Mutational analysis of a nanobody designed against a bacterial acetyltransferase

The target is a bacterial acetyltransferase: MLETARLLLTPLTLEEDAAALFAIQSDPVVMRYWNHAPWTDLVQARDAIVADQAAQADGTLWKLGIRERDSGALVGTCMLFAVERDSRRGEIGYNLAASAQGKGYMTEALDGFIRHLFTVRGLRRLEAEIDPRNAASAKLLLRLGFQQEGLLRERWVVDGEISDSALYGLLAEDFQRARPAA

The starting nanobody, numbered sequentially along its chain, is: EVQLVESGGGVVQPGRSLRLSCAASGFTLSDYSMHWVRQAPGKGLEWIGNINKEGDTNYNPSLKSLVTISRDDSTNTLYLQMNSLRAEDTAIYYCAKLVVSYDGSSGYNPILYWGKGTLVTVSS

The predicted pose of the binder on its target:
């Protein structure tokens, strides 16, 4: 469990989170730059939580629900994946419910998550890949101290649409320099 | 074509042991993390445990003392040993291959591919 001023970051459970996760991932605004369609059936959310549990038990995924501290409401998710243990690097992913946008929640959640990854999990480097058209995500990554390190032209073809990927990196040394330990 | 075929289910008395098998074809088991899941009547899916590519196992804490997962690479077969069976262990048991669908725009998307399952009924 991770805590911030307004948020709790705790694992998703099938019993508590399937309906809320479905509401987030069935929203086409939220899923606009994702490489798969929004969900259309609650079964998809239940199956995803079980698959996430399997991947977490396997050590290939660490995924947390982002919850408002006061209400307990699930407002998004964040995750660590593609961990390369010998190099101490991994990739992050995240999403936020449309109704929770504009409150600084994702910046707050990822600041706490990334701090934990660098200081407790001992990672040296985090990576993120986004659609370069996703200006909000690019601004978020830059605010957190990520730097754009590359562009992969025409990396994806999804339903006939070709898209690029912008690659971002963040080093533990750079994060800690900009955000001295509290 | 990828296939997972579970077998070894049936009716068994409480307190007994049962070993389920999962024969895999179209892929090599040891190249993937392989999982067991179950679904009791009227319930959602429950993850039981896995064996990863390196042969390490992890189990659902609630089942840890009751189950053992192993595999035989020479026969491409996954096993689930269940001990001290109880009525609440009545379920359809599935073996599953974990496949990760990944992109940076959509994040990490693990998917379980399941077999057809084998029914275990624990009954007097």
């Amino acid at each position: 469990m991770l805590e911030t001023a307004r948020l709790l970051l705790t694992p998703l459970t099938l019993e508590e989170d399937a309906a809320a996760l479905f509401a987030i991932q069935s929203d086409p605004v939220v899923m606009r730059y994702w490489n798969h369609a929004p969900w259309t059936d609650l079964v998809q959310a239940r199956d995803a939580i079980v698959a996430d549990q399997a991947a977490q038990a396997d050590g290939t995924l660490w995924k947390l629900g982002i919850r408002e501290r006061d209400s307990g409401a699930l407002v998004g998710t964040c995750m660590l994946f593609a961990v390369e243990r010998d190099s101490r690097r991994g990739e992050i992913g995240y999403n936020l419910a449309a109704s929770a946008q504009g409150k600084g929640y994702m910046t707050e959640a990822l600041d706490g998550f990334i701090r934990h990854l660098f200081t407790v999990r001992g990672l040296r480097r985090l990576e993120a890949e986004i659609d370069p058209r996703n200006a909000a995500s690019a601004k978020l990554l830059l605010r957190l101290g990520f730097q754009q390190e590359g562009l992969l032209r025409e990396r994806w073809v999804v339903d006939g649409e070709i898209s690029d990927s912008a690659l971002y990196g963040l080093l533990a040394e750079d994060f800690q320099r900009a955000r001295p330990a509290a | 074509e990828v296939q997972l075929v579970e077998s070894g289910g049936g009716v068994v008395q409480p307190g007994r042991s049962l070993r389920l098998s999962c024969a895999a074809s179209g892929f090599t088991l040891s190249d993937y993390s392989m999982h067991w899941v179950r679904q009791a009547p009227g319930k959602g899916l429950e993850w039981i445990g896995n064996i990863n590519k390196e042969g390490d196992t992890n189990y659902n804490p609630s089942l840890k003392s009751l189950v053992t997962i192993s595999r035989d690479d020479s026969t491409n077969t996954l096993y689930l040993q269940m001990n001290s069976l109880r009525a609440e262990d009545t379920a359809i048991y599935y073996c599953a291959k974990l496949v990760v669908s990944y992109d940076g725009s959509s994040g990490y998307n693990p998917i379980l591919y399941w077999g057809k399952g084998t029914l275990v009924t624990v009954s007097s």

All structures and outcomes are computed predictions, and none has been confirmed by experiment.

The mutant p.Leu98Val/p.Tyr108Phe/p.Pro110Asn alters the binder's CDR3 loop. Leu98 rests on target Ala55, Tyr108 hydrogen-bonds to target Thr60 and packs against Leu61 and Phe81, and Pro110 lies on target Ala51, Asp52, Ala55 and Leu61. Predicted affinity decreases sharply, and the starting design remains the baseline. No reliable bound structure emerges. A shorter side chain, a missing hydroxyl and the loss of proline's rigid ring could each loosen this largely nonpolar patch.

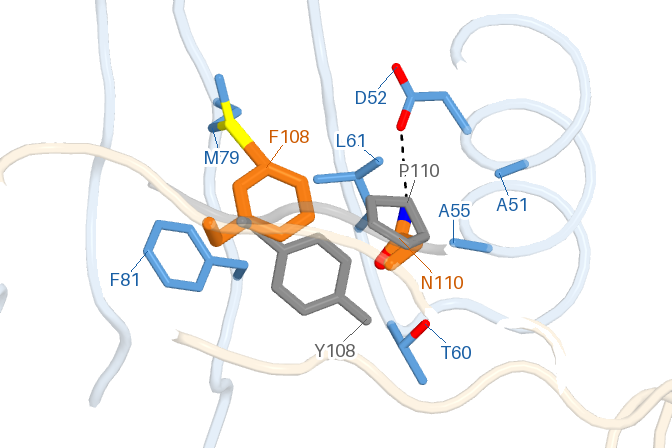
Binder p.Tyr108Phe/p.Pro110Asn, with old side chains in gray, new ones in orange and target residues, including Ala55, Thr60, Leu61 and Phe81, in blue. These views use one predicted model apiece and draw its polar contacts as dashes; some don't hold up in repeat predictions, and the text doesn't count them.

In CDR2, p.Asn50Lys replaces an amide that hydrogen-bonds to target Asp58. The mutation is predicted to weaken binding and is dropped. The binder's placement becomes uncertain. Lysine could in principle pair with aspartate, but its length may not suit a site that a short amide already reaches.

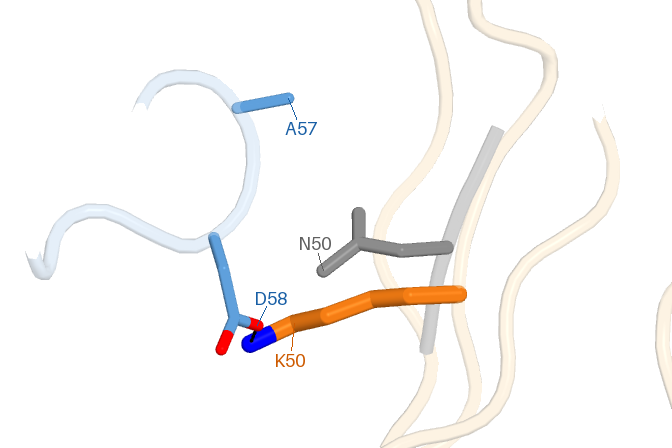
Binder p.Asn50Lys beside target Ala57 and Asp58.

The CDR1 mutation p.His35Tyr enlarges a ring that sits against target Ala54. It ranks far worse, leaving the baseline unchanged. The complex cannot be modelled with confidence, possibly because tyrosine needs more room than the target helix allows.

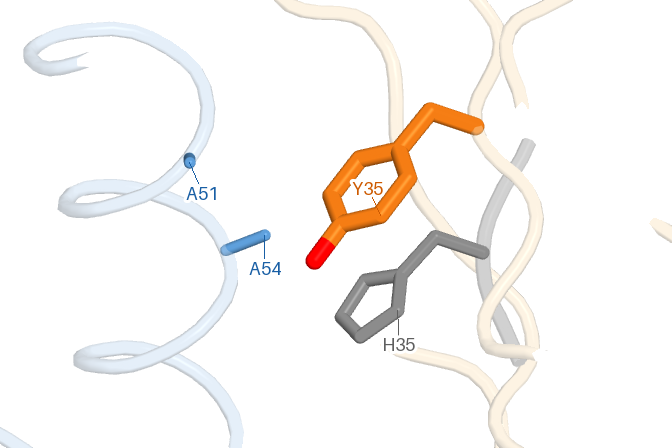
Binder p.His35Tyr with target Ala51 and Ala54.

The mutant p.Asp103Trp/p.Leu112Val changes two CDR3 residues: Asp103, which touches target Asn35, and Leu112, which covers target Val50, Ala51 and Ala54. It is predicted to impair binding and is not kept. Its contacts are too uncertain to read, so added bulk at 103 and reduced nonpolar reach at 112 are both possible causes.

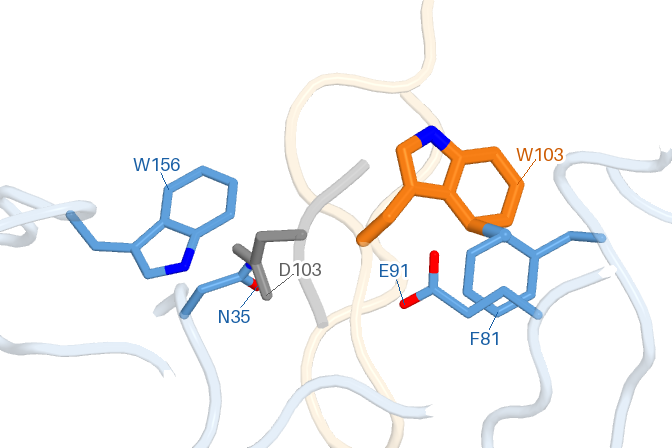
Binder p.Asp103Trp among target Asn35, Phe81, Glu91 and Trp156.

In p.Asp103Gly/p.Ser106Asn, the binder loses the aspartate beside target Asn35, and an amide replaces the serine resting on target Trp34. Predicted affinity increases, and this mutant becomes the baseline. Asn106 keeps the Trp34 contact and adds packing and a hydrogen bond with target Asn35, while Gly103 only grazes target Asn35, Glu129 and Trp156. The gain may come from the new bond, from removing a negative charge near Glu129, or from both.

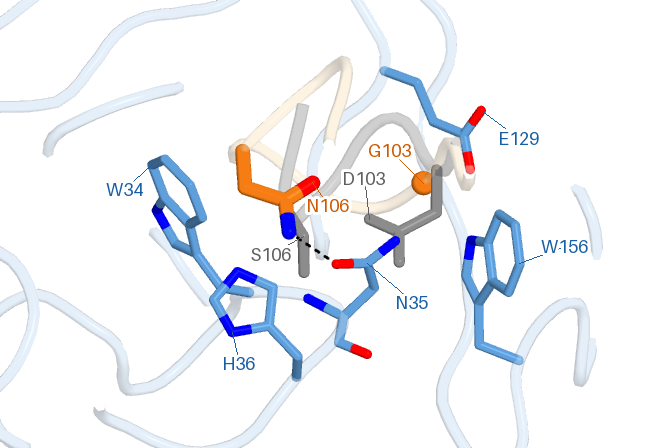
Binder p.Asp103Gly/p.Ser106Asn with target Trp34, Asn35, Glu129 and Trp156.

The mutation p.Leu112Phe puts an aromatic ring where leucine meets target Val50, Ala51 and Ala54. It is predicted to strengthen binding and is carried forward. Phenylalanine touches the same residues, and its broad face probably covers these small nonpolar side chains more fully. Elsewhere, binder His35 gains a hydrogen bond to target Asp58, framework Leu45 reaches target Asp47, and Asn106 forms a backbone hydrogen bond with target Tyr94. Binder Tyr108 and Pro110 lose their packing against target Thr60 and Asp52, respectively.

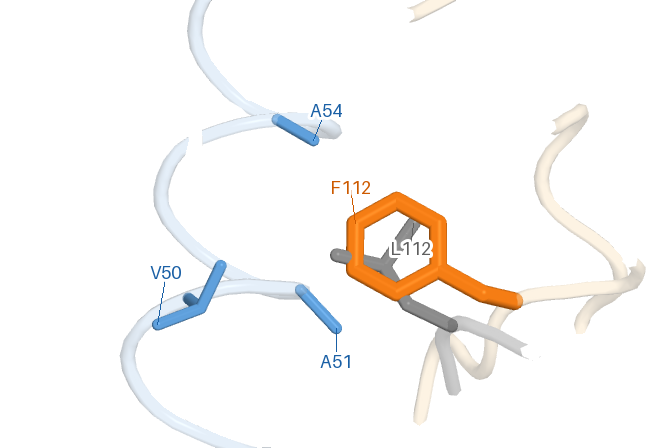
Binder p.Leu112Phe against target Val50, Ala51 and Ala54.

The mutant p.Gly104Ala/p.Ser105Lys/p.Phe112Trp enlarges that ring along with two other CDR3 residues. Gly104 lightly contacts target Tyr33, Glu129, Trp156 and Ser165, and Ser105 hydrogen-bonds to the Tyr33 backbone. The combination ranks far worse and is discarded. Lys105 makes extensive contacts, including a salt bridge to target Asp131 and a hydrogen bond to Ser163, but Trp112 loses target Val50 and Pro110 loses target Ala55. A poorer fit on the helix may outweigh the new polar interactions, although no single mutation can be blamed.

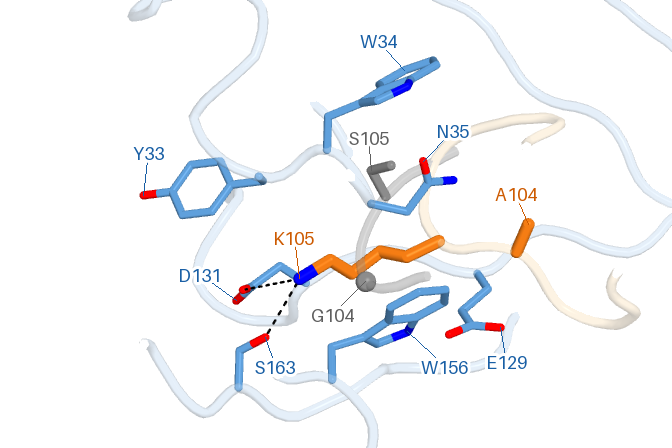
Binder p.Gly104Ala/p.Ser105Lys near target Tyr33, Glu129, Asp131, Trp156 and Ser163.

Each CDR changes in p.Ser33Pro/p.Lys53Pro/p.Asn109His. Binder Ser33 hydrogen-bonds to target Asp58, Lys53 has no stable partner, and Asn109 brushes target Asn35 and His36. The mutant is predicted to improve binding and becomes the baseline. His109 packs against target Trp34 and His36, Pro33 rests on Asp58, and Pro53 stays out of steady contact. Binder Asn50 and Asn58 gain contacts with target Ala57, while Ser105 loses its bond to target Tyr33. Ring packing by histidine and loop stiffening by the prolines are both plausible contributors.

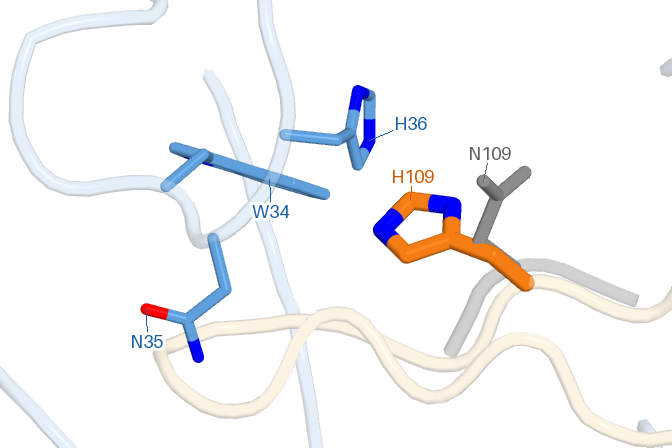
Binder p.Asn109His beside target Trp34, Asn35 and His36.

The mutant p.Asn50Tyr/p.Ser105Ile/p.Phe112Val replaces two polar residues and shrinks the ring on target Val50, Ala51 and Ala54. In the baseline, Asn50 hydrogen-bonds to target Asp58 and the Ala57 backbone, while Ser105 touches target Ile130 and bonds to the Asp131 backbone. Predicted affinity decreases greatly, so the baseline stands. No dependable pose is found, perhaps because hydrogen bonds and nonpolar coverage are given up together.

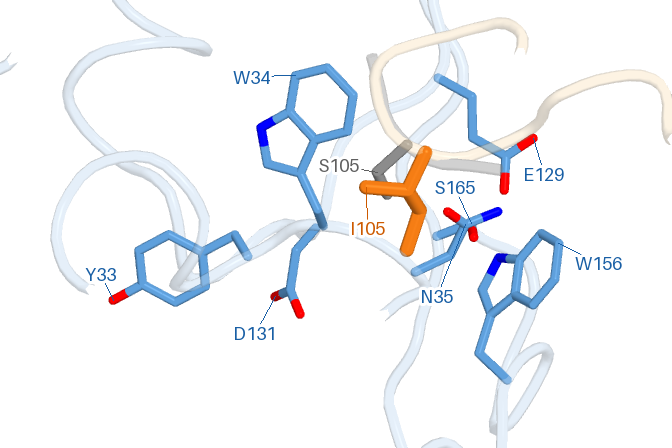
Binder p.Ser105Ile with target Tyr33, Trp34, Glu129, Asp131 and Trp156.

In CDR1, p.Leu29Phe changes a residue with no persistent target contact. Predicted affinity is essentially unchanged, and leucine is retained. Phenylalanine does not engage the target either, which probably explains the neutral result.

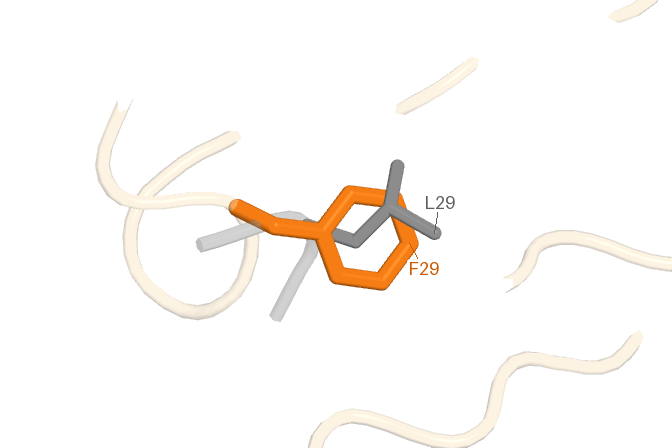
Binder p.Leu29Phe, with no target residue near enough to draw.

With p.Asn50Gln/p.Leu98Phe, the amide bonded to target Ala57 and Asp58 lengthens, and the leucine on target Ala54 and Ala55 becomes aromatic. The pair is predicted to impair binding severely and is set aside. The binder can no longer be placed reliably. Both positions lie against the target helix, where extra volume may force the partners apart.

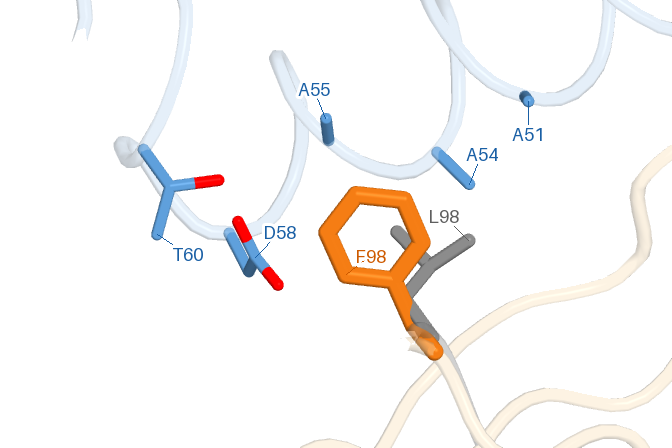
Binder p.Leu98Phe facing target Ala51, Ala54, Ala55, Asp58 and Thr60.

The mutant p.Asn52His/p.Asn106Leu/p.Phe112Trp spans CDR2 and CDR3. Asn52 skims target Ala57 and Asp58, Asn106 rests on target Trp34 with backbone bonds to Tyr94 and Glu129, and Phe112 covers the patch around target Val50. It ranks worse and is not adopted. His52 bonds to the Ala57 backbone and packs against Asp58. Leu106 contacts target Trp34, Tyr94 and Ile130 but loses the Tyr94 bond. Trp112 again misses Val50, and binder His109 loses Trp34, so the added contacts may come at the expense of better-fitting ones.

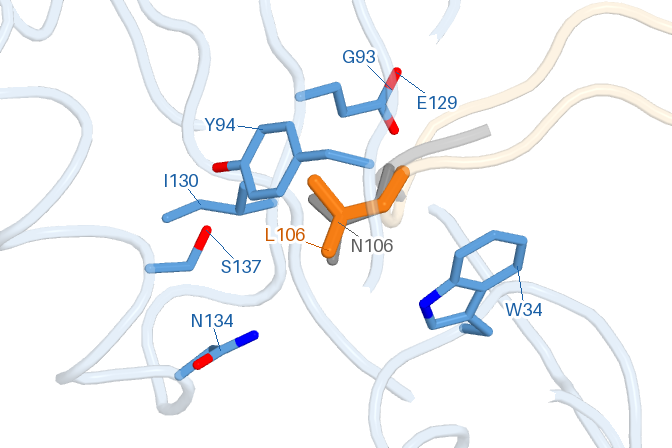
Binder p.Asn106Leu among target Trp34, Tyr94, Glu129 and Ile130.

In p.Pro33Arg/p.His35Val/p.Asn58Ile, the altered binder residues all face the same helix. Pro33 touches target Asp58, His35 bonds to Asp58 and rests on Ala54, and Asn58 bonds to the backbone of target Ala57. The mutant is predicted to weaken binding, and the baseline is kept. Arg33 forms a salt bridge with Asp58 and bonds to target Thr60, but Val35 makes no steady contact and Ile58 offers only packing. Binder Asn50 also trades its bonds to Ala57 and Asp58 for one to the Ala54 backbone. The charge pair apparently cannot replace the original hydrogen-bond network.

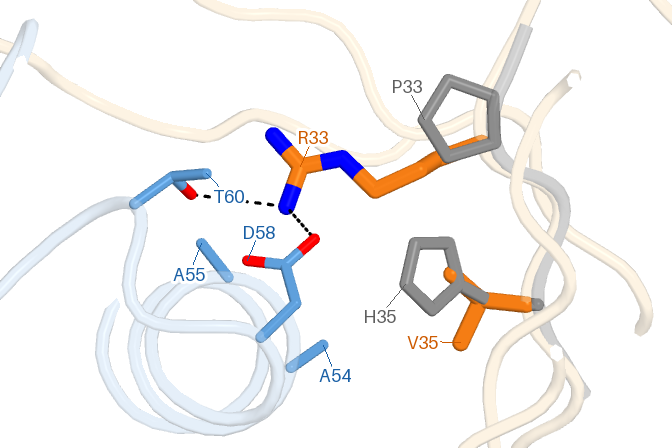
Binder p.Pro33Arg/p.His35Val near target Ala54, Ala55, Asp58 and Thr60, with the old binder overlaid on the new pose.

The mutant p.Asn106Phe/p.Phe112Tyr replaces the amide on target Trp34 with a ring and adds a hydroxyl over target Val50, Ala51 and Ala54. Predicted affinity decreases steeply, and neither mutation is kept. No trustworthy pose is available. Crowding at 106 or a polar group against the nonpolar helix face could be responsible.

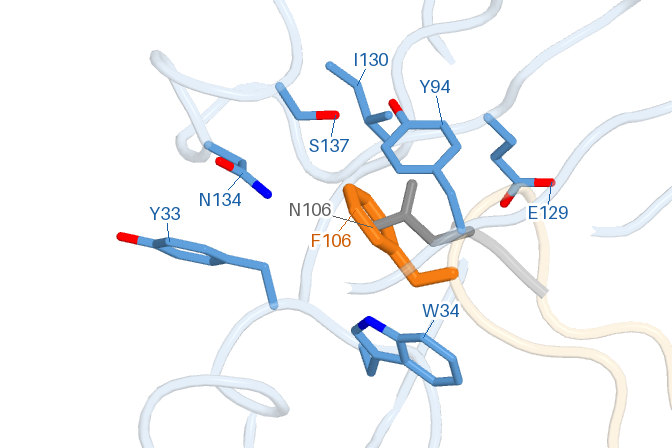
Binder p.Asn106Phe with target Trp34, Tyr94, Glu129, Ile130 and Asn134.

The combination p.His35Val/p.Asn50Tyr/p.Gly104Asn replaces both binder residues that hydrogen-bond to target Asp58, plus a glycine in light contact with target Asn35, Glu129 and Trp156. It ranks far worse and is dropped. The binding mode is unresolved, but disruption around Asp58 is a likely cause, and a side chain at 104 may add strain.

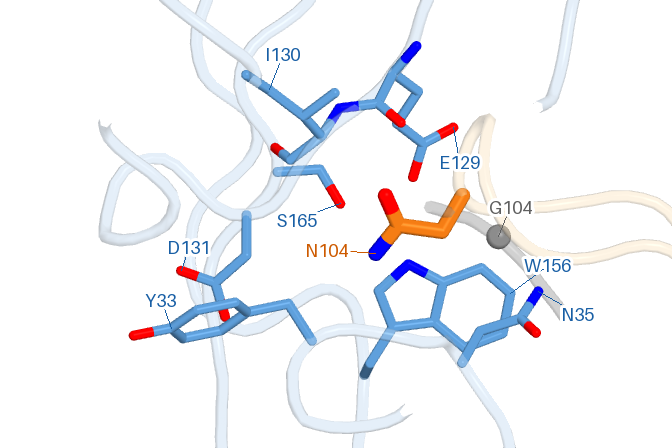
Binder p.Gly104Asn near target Asn35, Glu129, Asp131 and Trp156.

On its own, p.Phe112Val shortens the side chain spanning target Val50, Ala51 and Ala54. It is predicted to weaken binding greatly, so phenylalanine stays. The complex loses its well-defined pose, suggesting that valine is too short to cover the patch. This mutation could therefore account for much of the loss in the earlier mutants carrying Val112.

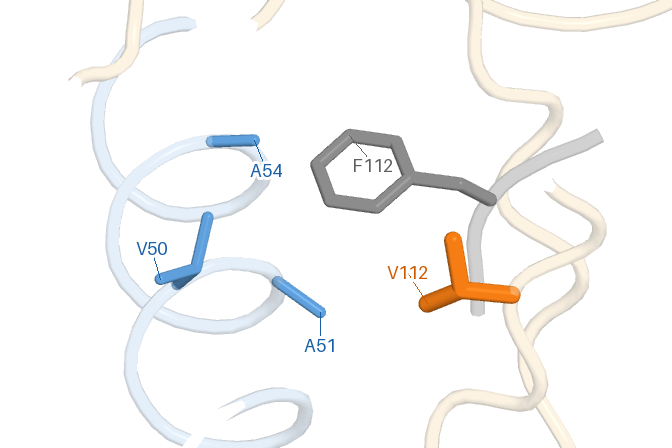
Binder p.Phe112Val against target Val50, Ala51 and Ala54.

In CDR2, p.Asn58Met replaces an amide that packs against target Ala57 and bonds to its backbone. The mutant ranks about level with the baseline, which is retained. Methionine preserves the packing without the bond, and binder Ser105 regains its bond to the target Tyr33 backbone. The hydrogen bond from binder position 58 thus appears dispensable.

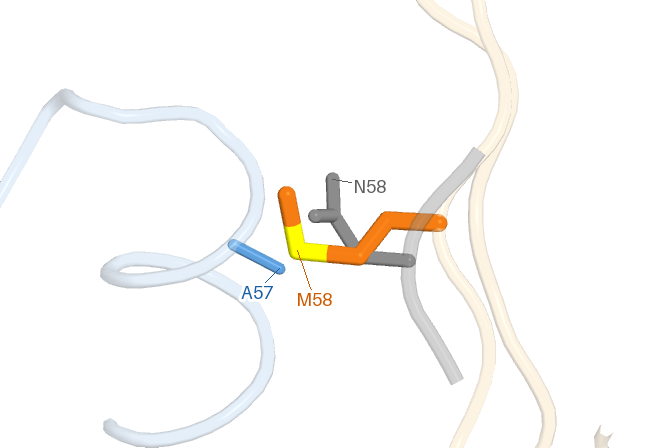
Binder p.Asn58Met beside target Ala57.

The best design carries p.Ser33Pro/p.Lys53Pro/p.Asp103Gly/p.Ser106Asn/p.Asn109His/p.Leu112Phe. It ranks far better than the starting nanobody and has a confidently predicted interface.

Its sequence is: EVQLVESGGGVVQPGRSLRLSCAASGFTLSDYPMHWVRQAPGKGLEWIGNINPEGDTNYNPSLKSLVTISRDDSTNTLYLQMNSLRAEDTAIYYCAKLVVSYGGSNGYHPIFYWGKGTLVTVSS

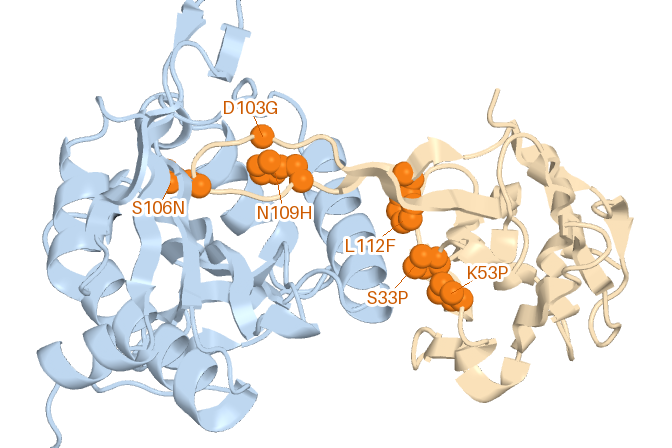
The final complex, with the target in pale blue, the binder in pale orange and side chains that differ from the start as orange spheres.

The predictions favor close nonpolar coverage of the target helix at Val50, Ala51, Ala54 and Ala55. Binder position 112 gives the clearest evidence: phenylalanine ranks above leucine and far above valine, while tryptophan and tyrosine appear only in combinations that rank worse. Binder Leu98, Pro110 and framework Leu45 and Trp47 complete this surface. Around target Asp58, the predictions favor compact hydrogen-bonding side chains, His35 and Asn50, and every mutant that replaces either ranks worse. Binder positions 29 and 58 each tolerate the single substitution tested.

In the rest of CDR3, the favored design has Tyr102 and Tyr108 on target Phe81, small residues at 103 to 105, Asn106 on target Trp34 with backbone bonds to Tyr94 and Glu129, and His109 against target Trp34 and His36. Support for these choices comes only from modelled contacts and combined mutations. The changes to avoid are shortening residue 112, putting longer or bulkier residues at 35 and 50, and adding salt bridges at the cost of existing packing and hydrogen bonds.